The target was a [ribosomal protein bS18]-alanine N-acetyltransferase from an Oscillospiraceae bacterium. Its binding site spanned strands, helices and loops, mixing hydrophobic side chains with charged ones.

Target sequence: MIEFVLMEKRHLDGLVKVEEECFNSGYAKNTFEKELENKIAVYFVAEEADEVLGYAGMWNICGSADIMNVGVLKKNRCMGIAQKLLFVIEDYCRRNNVFEINLEVRKSNIPARNLYKKLGYNEIDVRKGYYDGKEDAVIMKKILTGDEK

Starting binder, a nanobody (VHH): QVQLQESGGGLEQAGDSLRLSCAASGLTLIRAVMGWFRQAPGKEREFVAYIIWINGMTYYTNSVKGRFTISRDNAKNTVYLQMNSLKPEDTAVYYCARGPPFGYRNFSTNADYWGQGTQVTVSS

Predicted structure:
């Protein structure tokens, strides 16, 4: 049974594996350790039998949240884990007075953009050349203003 | 006008210290991650350090950890990089950058504003 829990120190090795597969590195173990101490950071882990399957993290800055990462191991994709992680983040945000959630995505990543639109995110801006000076980022936002629960 | 202005670069000897400054104008920094990057001749630009503006938490690349300190002055809208125990391999153009909270994973690809850079040269 897949559980969705707050990130703890015991997850760090598994999180590094997710980062290495999904993003070609980036988040060193020390970075995740720092995020455990970061009071604006909230990370949820999808786990089963002590194995990390994926995660999603955000920062809450004065009620405006920003998605840091969403990553799911390749073997665990197509099981709705990323969508469930985003639902867990949204539920947390609504219970903690967050009024909006922001994210960015590569303009060419049509599948991710379509998923976020399905989840209620709207495309609000484009940052030209954001990815390596070569590809634009689409900025997406979901407004939460107390319209659920 | 949005602008990041670096200053403080120069020529130093190995073991010396140097402080870089980056003044931000026309930018609201409360939601920002501010960072320093460097680019040596013929190499890719690399991350050095960043600071989360709202709470002051800092992160460093391993090669500068313990030698460099990033800090901020909220009243002056300015970010600093204190560089101690300089080594010849620290020779590079140092860039100040601002990024949004998300996407800092590969900060050089996610920063939305860059300064023009300041040269730091460390002789052996």
């Amino acid at each position: 049974m897949i559980e969705f829990v707050l990130m703890e120190k015991r997850h760090l090795d598994g999180l590094v594996k997710v980062e290495e597969e999904c993003f070609n590195s980036g988040y060193a173990k020390n970075t995740f350790e720092k995020e455990l101490e970061n009071k604006i950071a909230v990370y949820f882990v999808a786990e089963e039998a002590d194995e990390v399957l994926g995660y999603a993290g955000m920062w809450n800055i004065c009620g405006s949240a920003d998605i840091m990462n969403v990553g799911v191991l390749k073997k665990n994709r197509c099981m709705g884990i990323a969508q469930k992680l985003l639902f867990v983040i949204e539920d947390y945000c609504r219970r903690n007075n967050v009024f909006e959630i922001n994210l960015e995505v590569r303009k060419s990543n049509i599948p991710a953009r379509n998923l976020y639109k399905k989840l209620g995110y709207n495309e609000i801006d484009v940052r030209k050349g954001y990815y390596d000076g070569k590809e634009d980022a689409v900025i997406m936002k979901k407004i939460l203003t107390g319209d659920e629960k | 006008q949005v602008q990041l202005q670096e200053s403080g670069g120069g020529l130093e000897q190995a073991g010396d210290s140097l402080r870089l400054s980056c003044a931000a104008s026309g930018l609201t920094l409360i939601r920002a991650v501010m960072g320093w990057f460097r680019q040596a001749p013929g190499k890719e630009r690399e991350f050095v350090a960043y600071i989360i503006w709202i709470n002051g938490m800092t992160y460093y690349t391993n090669s500068v950890k313990g030698r460099f300190t990033i800090s901020r002055d909220n009243a002056k809208n300015t970010v600093y990089l204190q560089m101690n125990s300089l080594k010849p391999e620290d020779t590079a153009v140092y860039y100040c950058a601002r990024g949004p909270p998300f996407g800092y994973r590969n900060f050089s690809t996610n920063a939305d504003y860059w300064g023009q850079g300041t040269q730091v040269t460390v002789s052996s």

Residues are numbered sequentially along each chain, not by an antibody scheme. All structures and outcomes here were computed, and none was tested experimentally.

## Step 1: P101Y and A111I

In the binder's CDR3, P101 rested against target W59, I61 and D66, while A111 made no consistent contact. Replacing both was predicted to be very harmful, and the starting design remained the running best. No reliable pose emerged. Tyrosine may have been too bulky for proline's place, though A111I could have contributed.

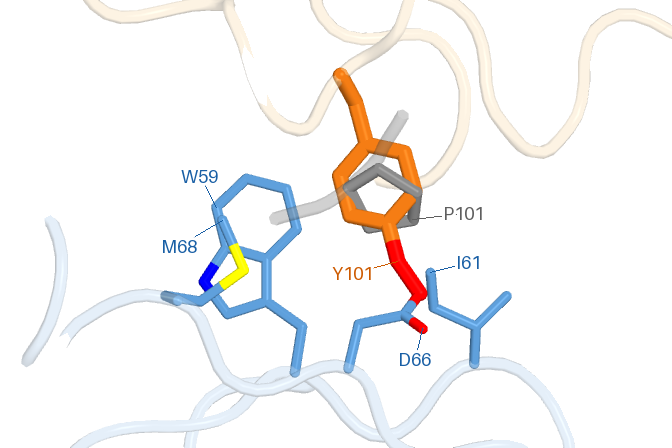
P101Y beside target W59, I61, D66 and M68, with the old side chain gray, the new one orange and target residues blue. In every panel, a dashed line is a polar contact in that particular model; the text counts only contacts that most of the models share.

## Step 2: I54V, G103W and N110L

Binder I54 in CDR2 touched target I40; in CDR3, G103 had no regular partner and N110 lay against target Y130. The variant was superior by the score and became the running best. V54 reached target I40 and I61, while W103 only grazed target Y130, and L110 target D132 and G133. Some other CDR3 contacts disappeared. Valine may have fitted the isoleucine patch better, but no replacement could be credited alone.

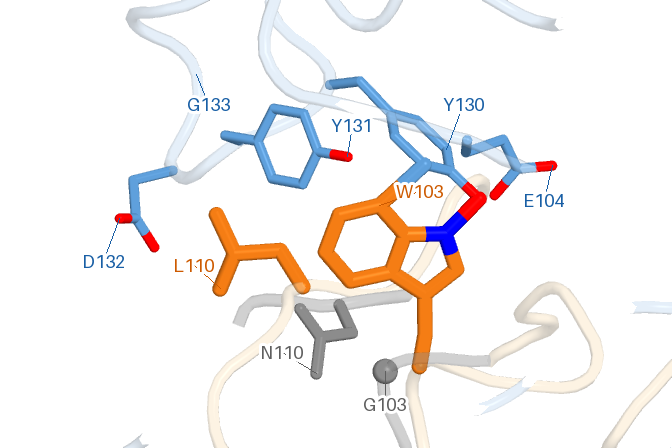
N110L and G103W near target Y130, D132 and G133, with the old binder overlaid on the new pose.

## Step 3: I52Y and Y59N

These CDR2 replacements altered I52, which leaned on target W59, and binder Y59, which met target K34. They were predicted to impair binding severely and were dropped. The binder could not be placed confidently; perhaps tyrosine crowded the tryptophan.

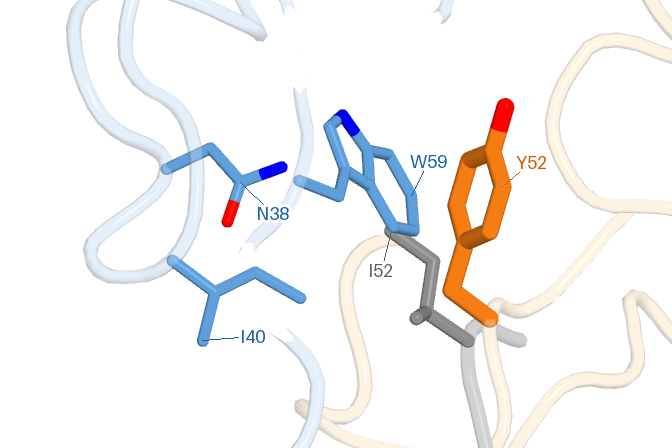
I52Y near target N38, I40 and W59.

## Step 4: Y59L and S108D

Binder Y59 lay along target K34, and S108 in CDR3 brushed target D132. The pair was predicted to be harmless but no advance, so the running best stood. L59 kept the lysine contact, suggesting that a ring was unnecessary. D108 put a negative charge near target D132 without an evident net cost.

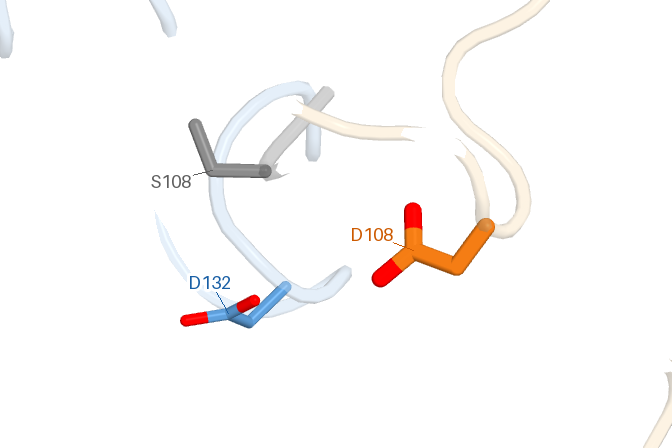
S108D beside target D132, with the old binder overlaid on the new pose.

## Step 5: F102L and R105S

In CDR3, F102 contacted target E104 and Y130, and R105 touched target M68. This variant was inferior by the score and was discarded. L102 settled against target M68, while S105 scarcely reached target E19 and Y27. Losing arginine's length and charge was one plausible cause.

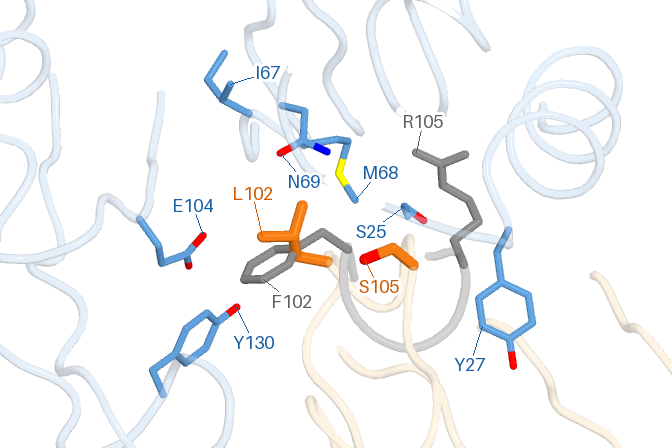
R105S and F102L near target Y27, M68, E104 and Y130, with the old binder overlaid on the new pose.

## Step 6: F102Y, R105S and F107L

Binder F102, against target E104 and Y130, and R105, against target M68, changed alongside F107, which had no lasting contact. The combination was predicted to diminish binding and was not kept. Y102 preserved phenylalanine's contacts, whereas S105 and L107 engaged nothing consistently. Suspicion fell on R105S, shared with the previous step, although it was not isolated.

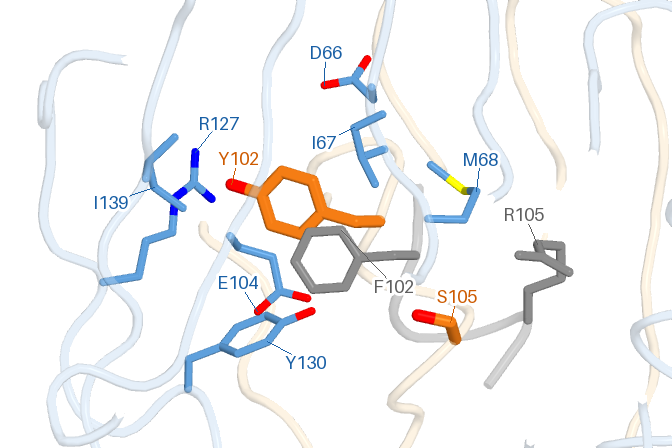
F102Y and R105S with target M68, E104 and Y130.

## Step 7: R31L and V33Y

In CDR1, R31 touched target I61, hydrogen-bonded to target S64 and formed a salt bridge with target D66; V33 met target W59. The result was far inferior by the score and was rejected. No dependable pose was found. Leucine could not supply arginine's polar bonds and tyrosine needed more room than valine, so either might have been responsible.

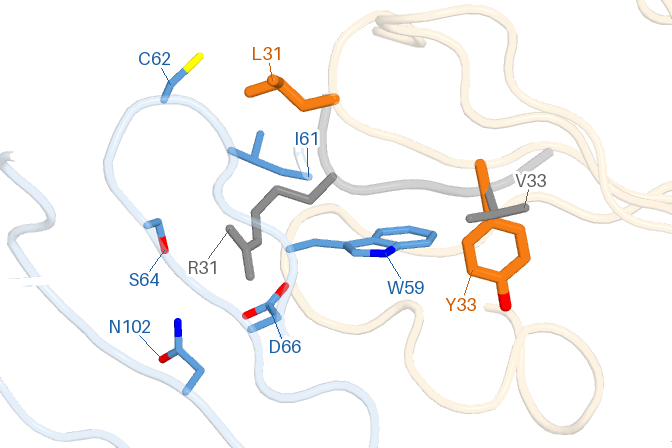
R31L and V33Y near target W59, I61, S64 and D66.

## Step 8: V54L and L110H

Binder V54 sat against target I40 and I61, while L110 skimmed target D132 and G133. These replacements were predicted to impair binding, leaving the running best unchanged. Yet L54 kept both partners, and H110 packed against target Y130 with a hydrogen bond between their backbones. The contacts did not explain the decline.

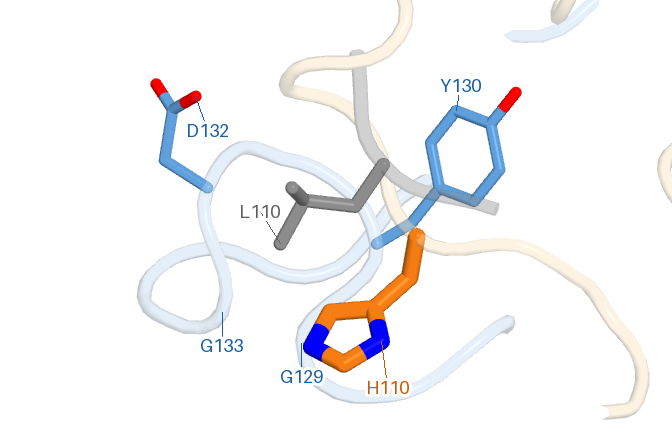
L110H near target G129, Y130, D132 and G133.

## Step 9: I52Y, P101S and S108L

Binder I52 and P101 shared target W59, with the proline also touching target I61, D66 and M68; S108 grazed target D132. Predicted binding was greatly diminished, and the variant was set aside. It had no trustworthy pose. I52Y was again a suspect, and serine may have loosened a loop that proline stiffened.

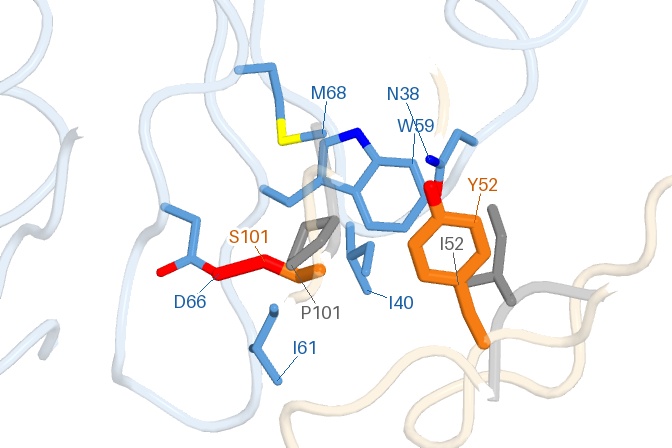
P101S and I52Y around target W59, I61, D66 and M68.

## Step 10: Y50F and I52V

Within CDR2, Y50 had no stable target contact, and I52 touched target W59. The variant was about level by the score and was not adopted. F50 stayed unengaged and V52 retained the tryptophan. Binder M57 gained contact with that ring as V33 lost it, and binder Y59 left target K34. A smaller aliphatic residue thus seemed tolerable at position 52.

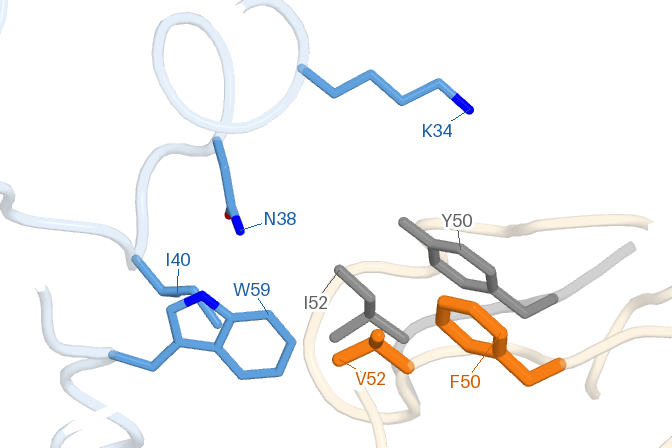
I52V and Y50F near target K34, N38, I40 and W59.

## Step 11: R31K, F102Y and L110F

Beforehand, binder R31 engaged target I61, S64 and D66; F102 met target E104 and Y130; and L110 brushed target D132 and G133. The replacements were predicted to be harmless, without displacing the running best. K31 kept the salt bridge and a hydrogen bond to target S64, Y102 kept both partners, and F110 made only glancing contacts. Conserving the positive charge probably let lysine stand in for arginine.

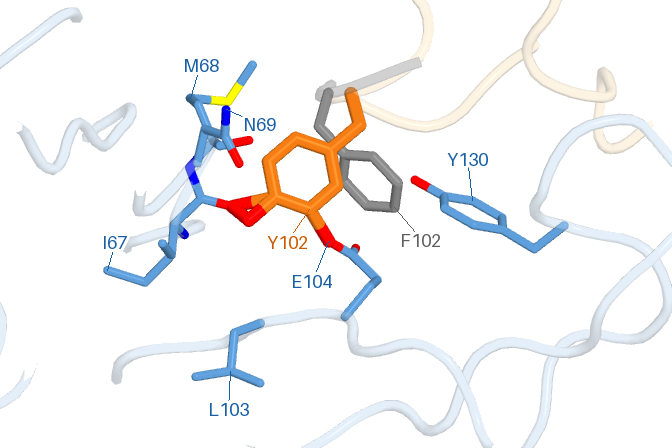
F102Y near target M68, E104 and Y130.

## Step 12: R31I and P101M

Binder R31 and P101 both contacted target I61 and D66, with the arginine also bonding to target S64 and the proline touching target W59 and M68. Replacing them was predicted to be highly harmful, and neither change was kept. No pose was reliable, but lost charge, lost loop rigidity or both were plausible causes.

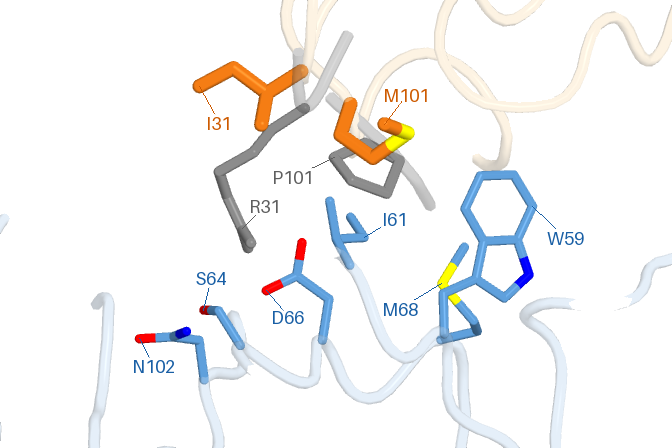
P101M and R31I near target W59, I61, S64 and D66.

## Step 13: V33I and F102L

Binder V33 rested on target W59, and F102 on target E104 and Y130. Predicted binding was essentially unchanged, as was the running best. Both new side chains kept those partners. Leucine's apparent acceptability here strengthened the case against R105S in step 5.

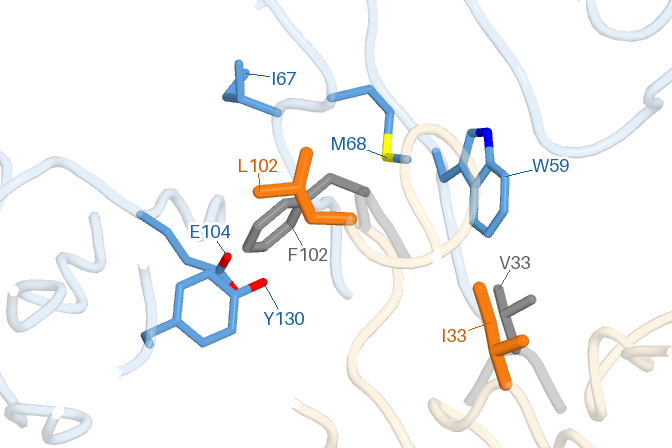
F102L and V33I with target W59, E104 and Y130.

## Step 14: Y59E and F102I

Binder Y59 lay against target K34, and F102 against target E104 and Y130. This pair was predicted to boost binding and entered the running best. E59 kept the lysine contact and added a salt bridge, I102 retained target Y130, and binder Y104 gained target T31. Charge pairing was an attractive explanation, though isoleucine's share could not be separated.

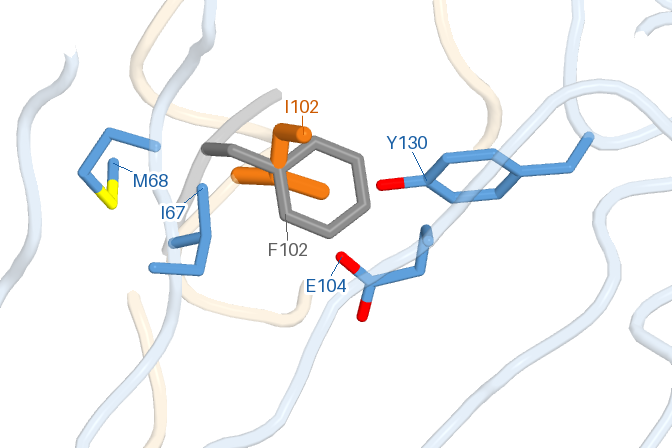
F102I near target I67, M68, E104 and Y130.

## Step 15: N55T and R105Q

In CDR2, N55 hydrogen-bonded to target N38. Binder R105 now formed a salt bridge with target E19 and touched target Y27 and N69. The variant was predicted to impair binding greatly and was dropped. T55 met target I40, while Q105 touched target Y27, T31 and M68 and hydrogen-bonded to target Y43 and N69. Binder P101 lost target I61. The new contacts apparently could not make up for the original hydrogen bond and charge pair.

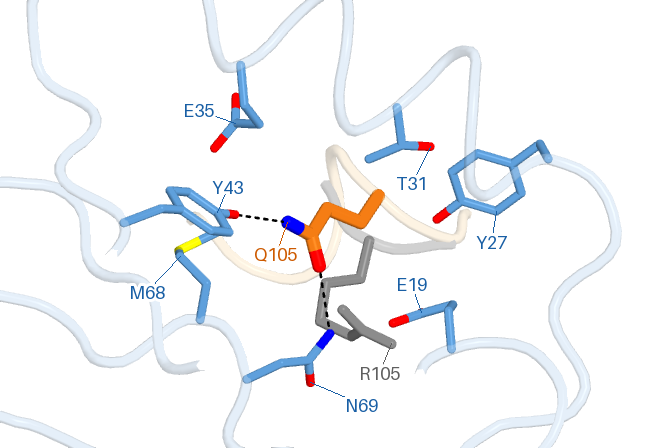
R105Q among target E19, Y27, T31, Y43, M68 and N69.

## Step 16: V33I and L110N

Binder V33 touched target W59, and L110 by now rested against target G129 and Y130. The replacements were predicted to improve binding and were carried forward. I33 stayed on the tryptophan, the restored N110 had no persistent contact, and binder M57 lost target K34. These contacts offered no clear explanation, especially as V33I had been part of a neutral pair in step 13.

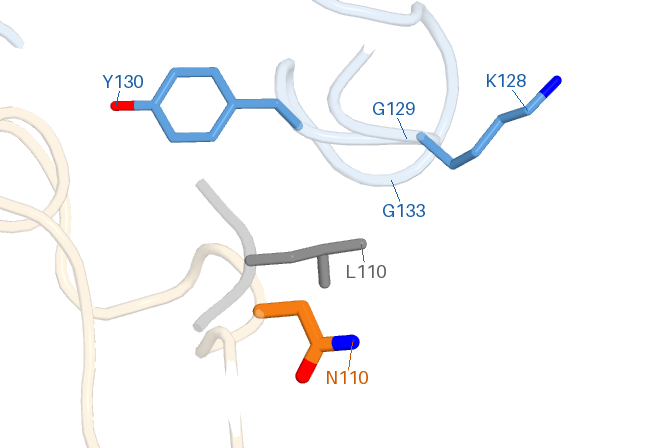
L110N near target K128, G129, Y130 and G133.

## The overall best design

Step 16 produced the best sequence: QVQLQESGGGLEQAGDSLRLSCAASGLTLIRAIMGWFRQAPGKEREFVAYIIWVNGMTEYTNSVKGRFTISRDNAKNTVYLQMNSLKPEDTAVYYCARGPPIWYRNFSTNADYWGQGTQVTVSS

It carried V33I, I54V, Y59E, F102I and G103W and was far superior to the start by the score. Its interface was predicted with moderate confidence.

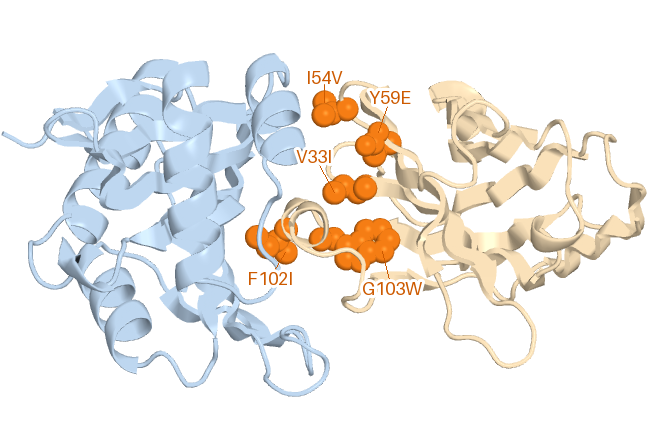
The final complex, with the target pale blue, the binder pale orange and side chains differing from the start as orange spheres.

## What the predictions favored

The predictions favored compact hydrophobic side chains against target W59, I40 and I61: proline at binder position 101, and valine or isoleucine at 33, 52 and 54. Binder Y104, never replaced, also lay against target W59, Y27 and M68 and hydrogen-bonded to target E35.

Around this core, they favored complementary polar groups: arginine or lysine at binder 31 for target S64 and D66, arginine at 105 for target E19, and asparagine at 55 for target N38. The untested binder D112 paired with target R127. Glutamate at binder 59 suited target K34, although that salt bridge was absent from the final model. Binder 102 accepted aliphatic or aromatic residues near target Y130, and 110 needed no contact.

Because replacements always came in groups, individual preferences remained inferences. With that caution, the predictions favored avoiding tyrosine at binder 33 or 52, uncharged residues at 31 or 105, and loss of the proline at 101.